A binder for this site on the DUF1905 domain-containing protein from Actinomycetes has to handle two kinds of chemistry at once. Tryptophan, methionine, prolines and alanines offer nonpolar surface, while nearby arginines and a lysine carry positive charges that are costly to take out of water without a partner.

Target sequence: MAEKSALQFDARLRVAPEAASWTVFDVPGSRAFFGTGRPVRVTGTIDDQPVAITLMPIGNGAHVGPVKAATRAALGKAAGDLVRVRLNGPVA

The starting binder is a nanobody of 120 residues: QVQLVESGGGVVQPGRSLRLSCAASGFTDNAFLMGWYRQAPGKQRELVASIILADGDTNYADSVKGRFTISRDNSKNTMYLQMNSLKPEDTAVYYCATYPFEEDKETIYWGQGTQVTVSS

Here is the predicted structure of the unmutated complex.
Amino acid sequence: MAEKSALQFDARLRVAPEAASWTVFDVPGSRAFFGTGRPVRVTGTIDDQPVAITLMPIGNGAHVGPVKAATRAALGKAAGDLVRVRLNGPVA
Amino acid sequence: QVQLVESGGGVVQPGRSLRLSCAASGFTDNAFLMGWYRQAPGKQRELVASIILADGDTNYADSVKGRFTISRDNSKNTMYLQMNSLKPEDTAVYYCATYPFEEDKETIYWGQGTQVTVSS
Repeated sequence: MAEKSALQFDARLRVAPEAASWTVFDVPGSRAFFGTGRPVRVTGTIDDQPVAITLMPIGNGAHVGPVKAATRAALGKAAGDLVRVRLNGPVA
Repeated sequence: QVQLVESGGGVVQPGRSLRLSCAASGFTDNAFLMGWYRQAPGKQRELVASIILADGDTNYADSVKGRFTISRDNSKNTMYLQMNSLKPEDTAVYYCATYPFEEDKETIYWGQGTQVTVSS
């Protein structure tokens, strides 16, 4: 099993019109990190809350990560709030 | 090419239910997001509900939470919107939409719409 880098960053949650008005975090540089411009299934954490989500491409080498209502409720956070994101690299 | 066909609209009294269907075809890749939008006369088109097909996770506008349910048939590219406890404020043309996330494209495909009218 290969050791995978984690992508860690702070992000401000936003409502994304380009992703059917989901609340999302941006993942800049994600195409380079994951090696694809296609949707990417990832695991990780948002403020230490474990998540398994599909990153959605938005063009220009970036993706957005959806944050479902149950996760937002568990965090007590909404669009406009900062979160700490940790995404594990792809595990084929 | 991608085609979306909505059905199930109609005229109903307040408090009643309707179920909308959206049949999607023509995908060369999996559709990632599907959703229902609505547009009332003189208003901007707004999201009602959406679903991430890979995960089954859903998103709802506050105005419909608890009353509307989006779902899909796992064996088909068919999406549903169950609309319960309908109010006159729900009167609108309802559009099915899909966001297939084709590489480096920001393309949303829209259906032609189905009218829902809630009046006494």

Residues are numbered sequentially along each chain, without an antibody numbering scheme. All structures and changes in binding here are computed, and none has been checked by experiment. Each variant is made from the best design so far, called the parent, and compared with it. Mutations are always in the binder.

## Variant 1: Asp55Asn

Asp55Asn, in CDR2, comes out far behind in the prediction. The aspartate forms a salt bridge with target Arg41 and a hydrogen bond to target Thr54, whereas asparagine only grazes Arg41. Binder Asp57 also loses its salt bridge with target Lys68. Since the amide is nearly the same size as the carboxylate, the likely cause is the lost charge and altered hydrogen bonding.

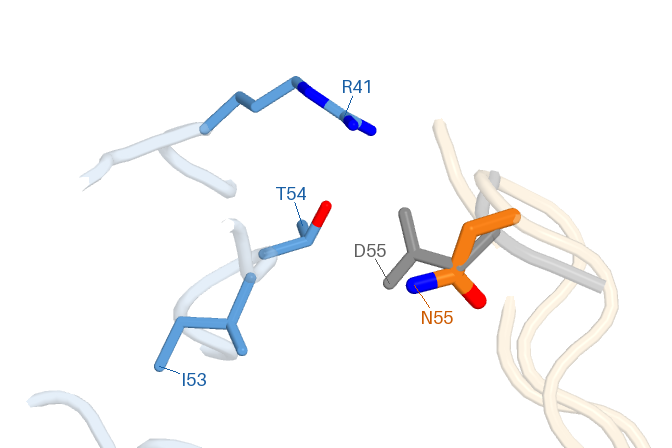
Asp55Asn, with the old side chain in gray, the new one in orange, and target Arg41, Ile53 and Thr54 in blue. Throughout, dashed lines are the polar contacts of just the one model drawn; some don't hold up in repeat predictions, and the text doesn't count them.

## Variant 2: Phe32His, Ile52Val, Asp55Asn

Together, Phe32His, Ile52Val and Asp55Asn rank far worse. In the parent, Phe32 of CDR1 rests against target Thr54 and Met56, and Ile52 of CDR2 against target Trp22 and Pro66. The variant cannot be placed reliably, so its contacts are unknown. Asp55Asn is already very costly alone, which leaves the effect of the other two mutations open.

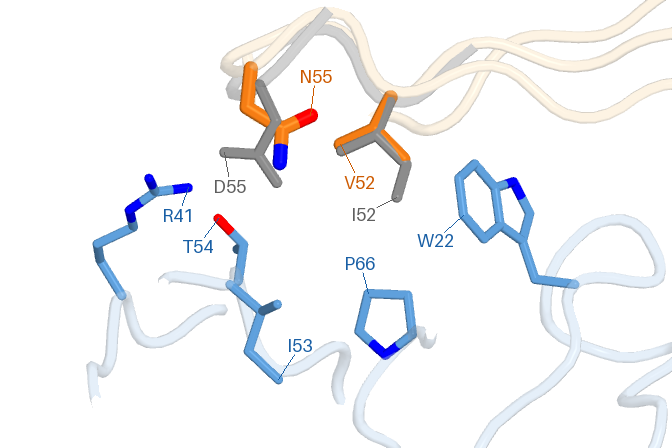
Ile52Val and Asp55Asn, laid onto the parent's pose, with target Trp22, Arg41, Thr54 and Pro66.

## Variant 3: Ser50Trp, Asp57Gly, Glu103Ser

With Ser50Trp, Asp57Gly and Glu103Ser, the nanobody is far less likely to bind, by the model. In the parent's CDR2, Ser50 hydrogen-bonds to target Trp22, while Asp57 lies against that ring and pairs with target Lys68. Glu103 of CDR3 pairs with target Arg31. No dependable pose emerges for the variant, and the added bulk cannot be separated from the loss of two acidic side chains.

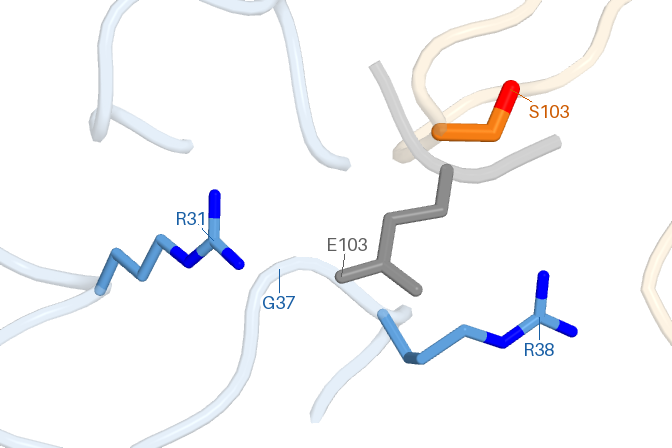
Glu103Ser, laid onto the parent's pose, beside target Arg31, Gly37 and Arg38.

## Variant 4: Asp55Asn, Phe101Tyr, Glu103Thr

The combination of Asp55Asn, Phe101Tyr and Glu103Thr ranks worse. In CDR3, Phe101 touches target Pro39; tyrosine keeps that contact, reaches target Pro57, and both packs against and hydrogen-bonds to target Arg38. However, binder positions 55 and 103 trade their salt bridges with target Arg41 and Arg31 for glancing contacts. Those losses plausibly outweigh the added packing.

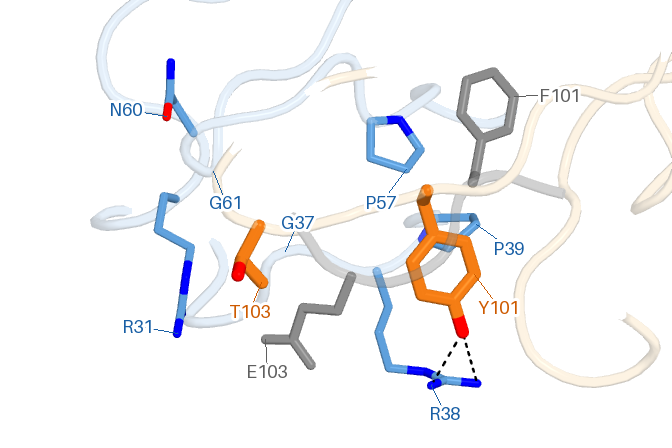
Phe101Tyr and Glu103Thr among target Arg31, Arg38, Pro39, Pro57 and Asn60.

## Variant 5: Leu33Tyr

Leu33Tyr puts the design far behind in the prediction. This CDR1 leucine fits against target Ala19, Ala20 and Met56, and with tyrosine there is no trustworthy pose. A longer, rigid side chain with a polar tip probably does not fit this nonpolar patch.

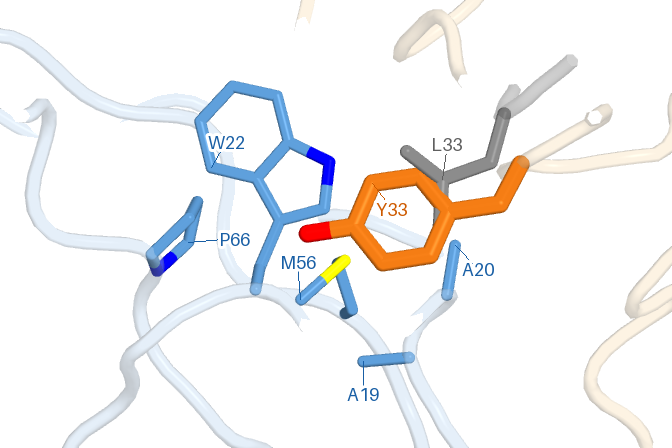
Leu33Tyr with target Ala19, Ala20, Trp22, Met56 and Pro66.

## Variant 6: Ser50Phe

Ser50Phe ranks far worse than the parent. Phenylalanine lacks the hydroxyl that bonds serine to target Trp22, and the model finds no convincing placement for the variant. Both aromatic replacements at binder position 50 occur in designs that fare badly, suggesting a need for something small and polar, although only this one is tested alone.

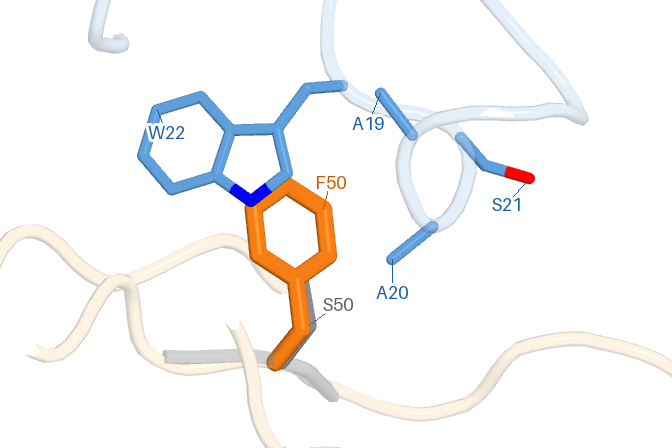
Ser50Phe, laid onto the parent's pose, next to target Ala19, Ala20, Ser21 and Trp22.

## Variant 7: Asp104Glu

Asp104Glu, in CDR3, comes out ahead in the prediction and is carried forward. The aspartate forms a salt bridge with target Arg31, while the glutamate, one methylene longer, only brushes target Asn60 in this structure. Elsewhere, binder Phe32 gains packing against target Pro57. The charge is preserved, but these contacts do not readily explain the gain.

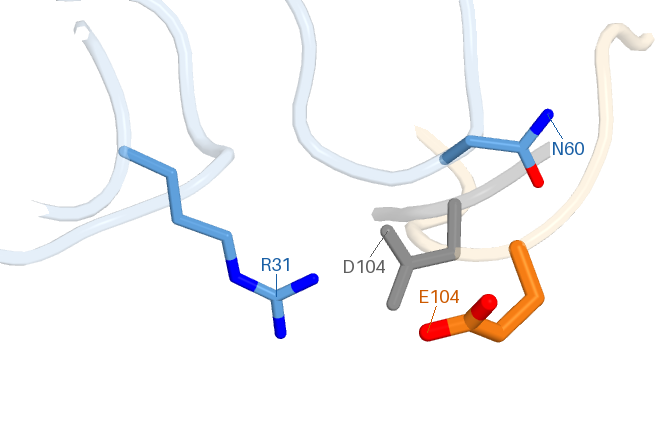
Asp104Glu near target Arg31 and Asn60.

## Variant 8: Phe101Tyr

On the new parent, Phe101Tyr ranks about the same and is not kept. Phenylalanine here lies across target Gly37, Arg38, Pro39 and Pro57. Tyrosine retains Arg38 and Pro57, and binder Glu103 stops packing against target Arg31. The ring's exact contacts seem to matter little, which also points toward the other mutations as the trouble in variant 4.

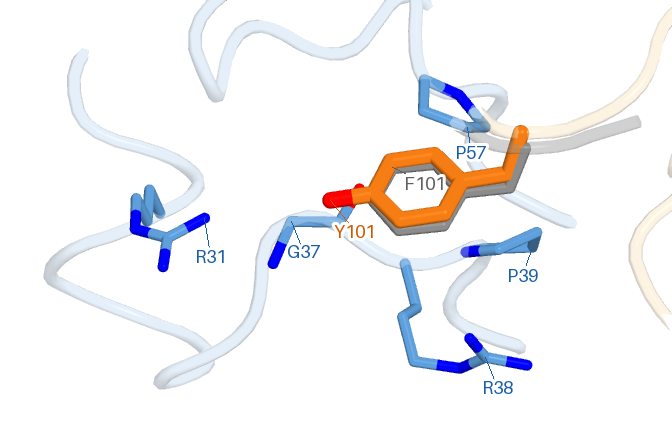
Phe101Tyr with target Arg31, Gly37, Arg38, Pro39 and Pro57.

## Variant 9: Asp55Asn

Asp55Asn, now made on the parent carrying Glu104, leaves the nanobody far less likely to bind, by the model. The parent's aspartate still engages target Arg41 and Thr54, and the variant has no reliable pose. The improvement in CDR3 evidently does not make this CDR2 carboxylate dispensable.

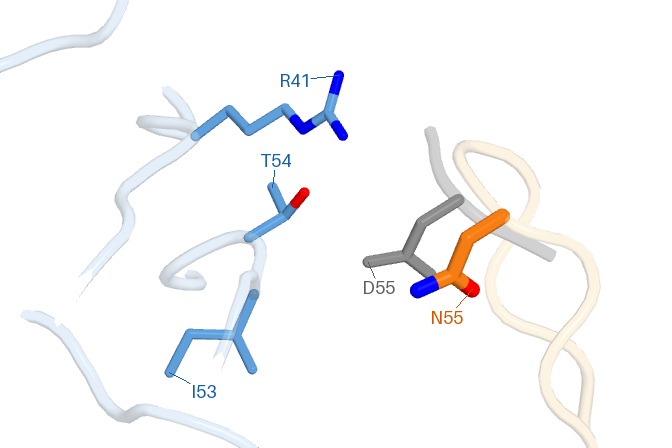
Asp55Asn beside target Arg41, Ile53 and Thr54.

## Variant 10: Asp55Ser

Asp55Ser ranks far worse. The salt bridge to target Arg41 and the hydrogen bond to target Thr54 disappear, and serine finds no lasting contact in their place. With both an amide and a hydroxyl falling short, polarity alone appears insufficient at binder position 55.

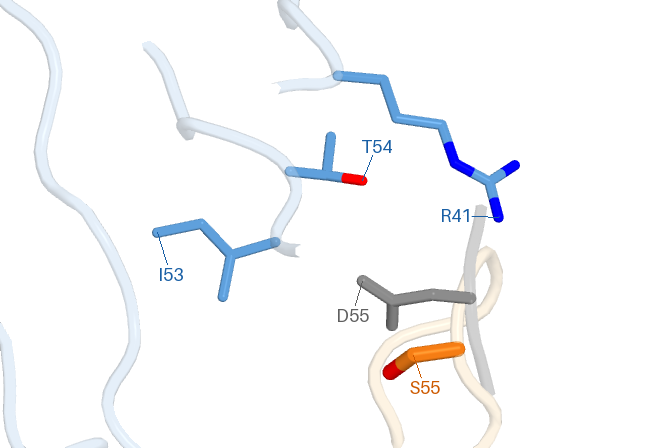
Asp55Ser beside target Arg41, Ile53 and Thr54.

## Variant 11: Ile52Met

The prediction places Ile52Met far behind the parent. Isoleucine nestles among target Trp22, Thr54, Met56 and Pro66, and methionine keeps all but Pro66. Binder Leu33 also loses target Ala20, and new packing by binder Asp57, Glu103 and Glu106 does not compensate. Both side chains are hydrophobic, so shape is the likely issue: branched isoleucine may fill this space better than a long, flexible chain.

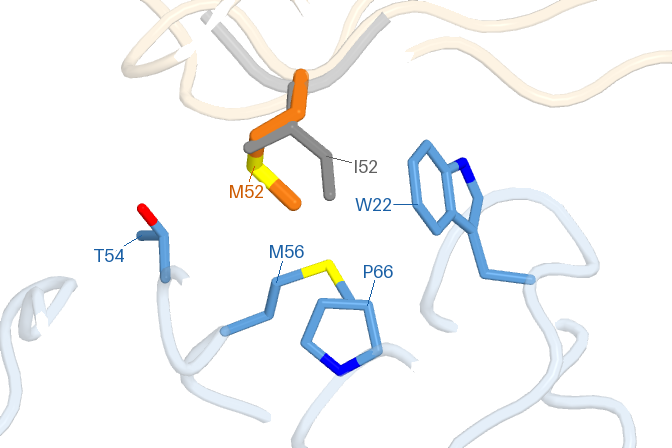
Ile52Met among target Trp22, Thr54, Met56 and Pro66.

## Variant 12: Asn59Ser

Asn59Ser, in CDR2, ranks worse. Asparagine hydrogen-bonds to the backbone of target Ala20 and Ser21 and leans on target Trp22, while serine keeps only the contact with the ring. Packing is also lost between binder Leu47 and target Ser21, and between binder Glu103 and target Arg31. Serine is probably too short to reach the backbone as the amide does.

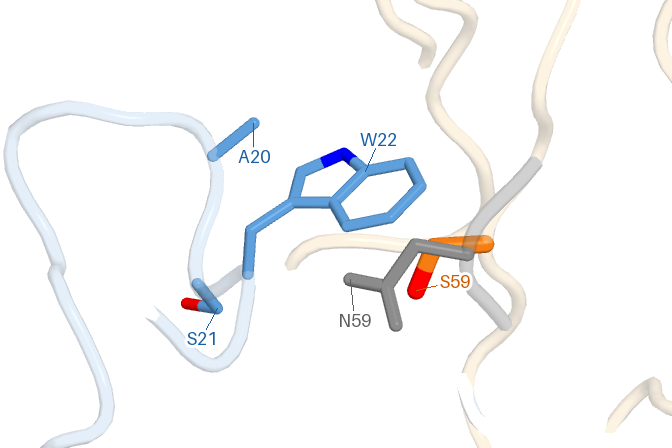
Asn59Ser with target Ala20, Ser21 and Trp22.

## Variant 13: Ala31Ile, Pro100Thr, Phe101Ala

Ala31Ile, Pro100Thr and Phe101Ala make the design more likely to bind, by the model, and all three are carried forward. Binder positions 31 in CDR1 and 100 in CDR3 have no persistent target contact before or after. Ala101 covers less of the target than the ring does, but still meets target Pro39 and Pro57, and its backbone hydrogen-bonds to target Arg38.

New hydrogen bonds also join binder Asn30 to target Arg38, binder Asp55 to the backbone of target Thr54, and binder Glu103 to target Thr36, though Glu103 loses its packing against target Arg31. Removing a ring and a proline may let CDR3 settle differently, but no single mutation can be credited.

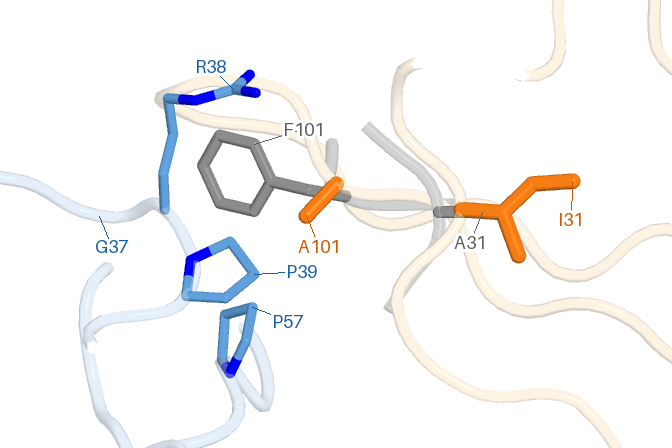
Phe101Ala and Ala31Ile with target Gly37, Arg38, Pro39 and Pro57.

## Variant 14: Glu106Val

Glu106Val ranks better, and this variant becomes the parent. The CDR3 glutamate lies against target Pro57 and hydrogen-bonds to the backbone of target Gly59. Valine gives up that bond but packs against target Pro57 and Ile58, and binder Glu103 gains a salt bridge with target Arg38. A compact hydrophobic group plausibly suits this stretch because it covers nonpolar surface without pulling a charge out of water.

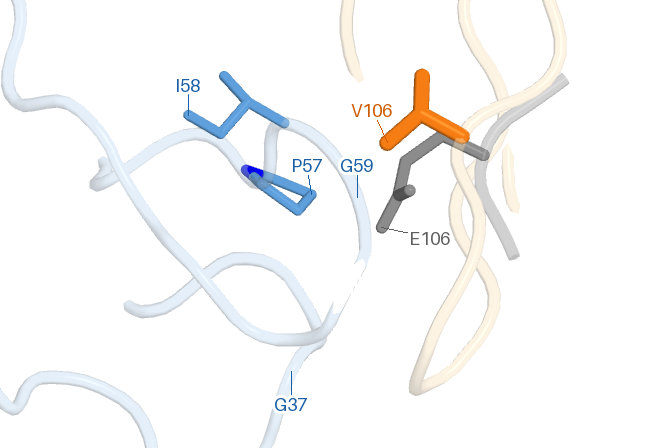
Glu106Val near target Pro57, Ile58 and Gly59.

## Variant 15: Ile52Glu, Asp57Ile, Glu103Gln

The variant with Ile52Glu, Asp57Ile and Glu103Gln comes out far behind in the prediction. Binder position 52 exchanges its packing against target Trp22, Met56 and Pro66 for a hydrogen bond to target Thr54 and a salt bridge with target Lys68. That lysine is the former partner of binder Asp57, and Ile57 only skims it. Binder Gln103 keeps none of the glutamate's links to target Arg31, Thr36, Gly37 and Arg38.

The whole pose shifts, and binder Leu33 leaves target Ala19 and Ala20. The blame cannot be divided among the mutations, but a new salt bridge is clearly no guarantee of a better design.

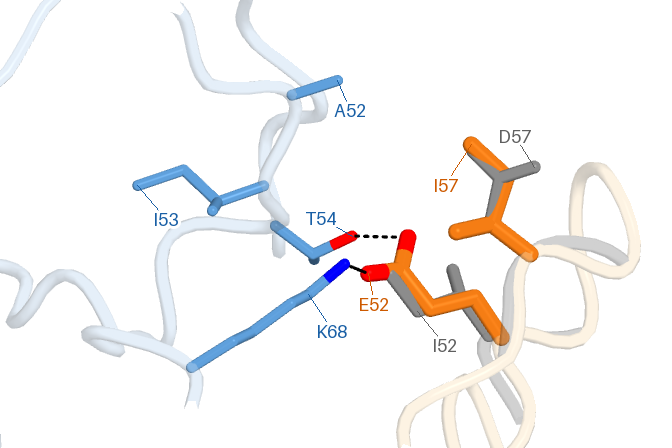
Ile52Glu and Asp57Ile, with the parent laid onto the new pose, near target Ile53, Thr54 and Lys68.

## Variant 16: Ala54Lys

Ala54Lys, in CDR2, comes out roughly level in the prediction and is not kept. Alanine and lysine alike make only slight contact with target Arg41 and Thr54, although binder Asp55 gains packing against target Ile53. The lysine can probably turn toward solvent, which would explain why its charge is tolerated near an arginine.

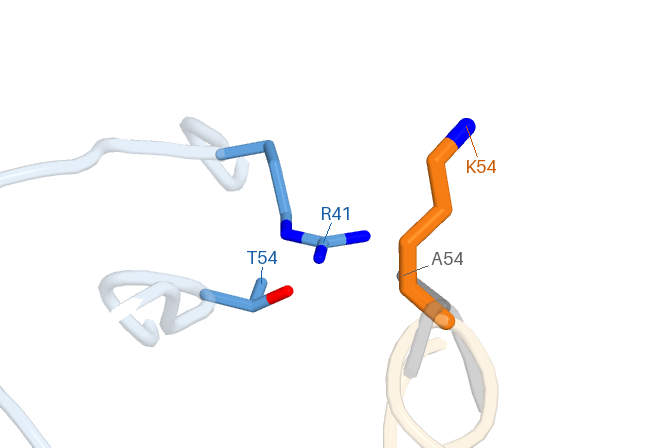
Ala54Lys beside target Arg41 and Thr54.

## What the target wants from a binder

The best design is variant 14, which carries Ala31Ile, Pro100Thr, Phe101Ala, Asp104Glu and Glu106Val. It ranks far better than the starting nanobody, and its interface is predicted with confidence.

Final sequence: QVQLVESGGGVVQPGRSLRLSCAASGFTDNIFLMGWYRQAPGKQRELVASIILADGDTNYADSVKGRFTISRDNSKNTMYLQMNSLKPEDTAVYYCATYTAEEEKVTIYWGQGTQVTVSS

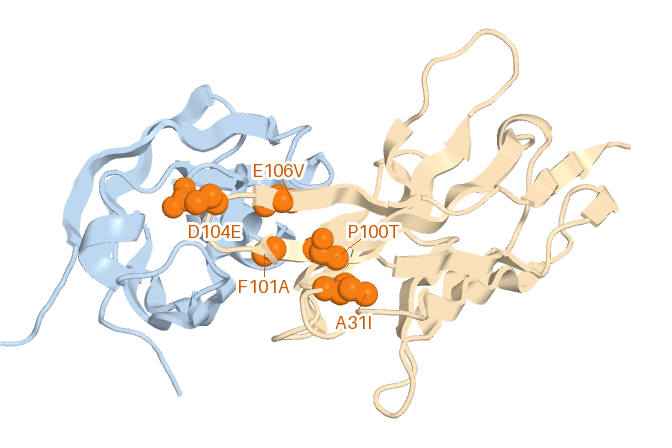
The whole final complex, with the target in pale blue, the binder in pale orange, and side chains that differ from the start as orange spheres.

The predictions favor a closely fitted nonpolar center, with binder Leu33 against target Ala19, Ala20 and Met56, and branched Ile52 against target Trp22, Met56 and Pro66. Binder Phe32 and Leu47 extend this surface, though neither is tested alone. Beside it, they favor a small Ser50 that bonds to target Trp22 and an Asn59 long enough to reach the target backbone.

Around that center, the predictions favor well-placed acids. Binder Asp55 has the strongest support, although in the final structure it hydrogen-bonds to target Thr54 without the earlier salt bridge to Arg41. Binder Asp57 pairs with target Lys68, and binder Glu103 with target Arg31 and Arg38, but both are mutated only in combinations. Glutamate is preferred to aspartate at binder position 104, where it ends up pairing with target Arg31 and making a backbone hydrogen bond to target Asn60. At binder position 106, facing target Pro57 and Ile58, hydrophobic valine does better than an acid. Position 101 can be small, at least alongside Ile31 and Thr100.

The changes to avoid, by the model, are aromatic bulk at binder positions 33 and 50, methionine at 52, a neutral residue at 55, and a shorter side chain at 59.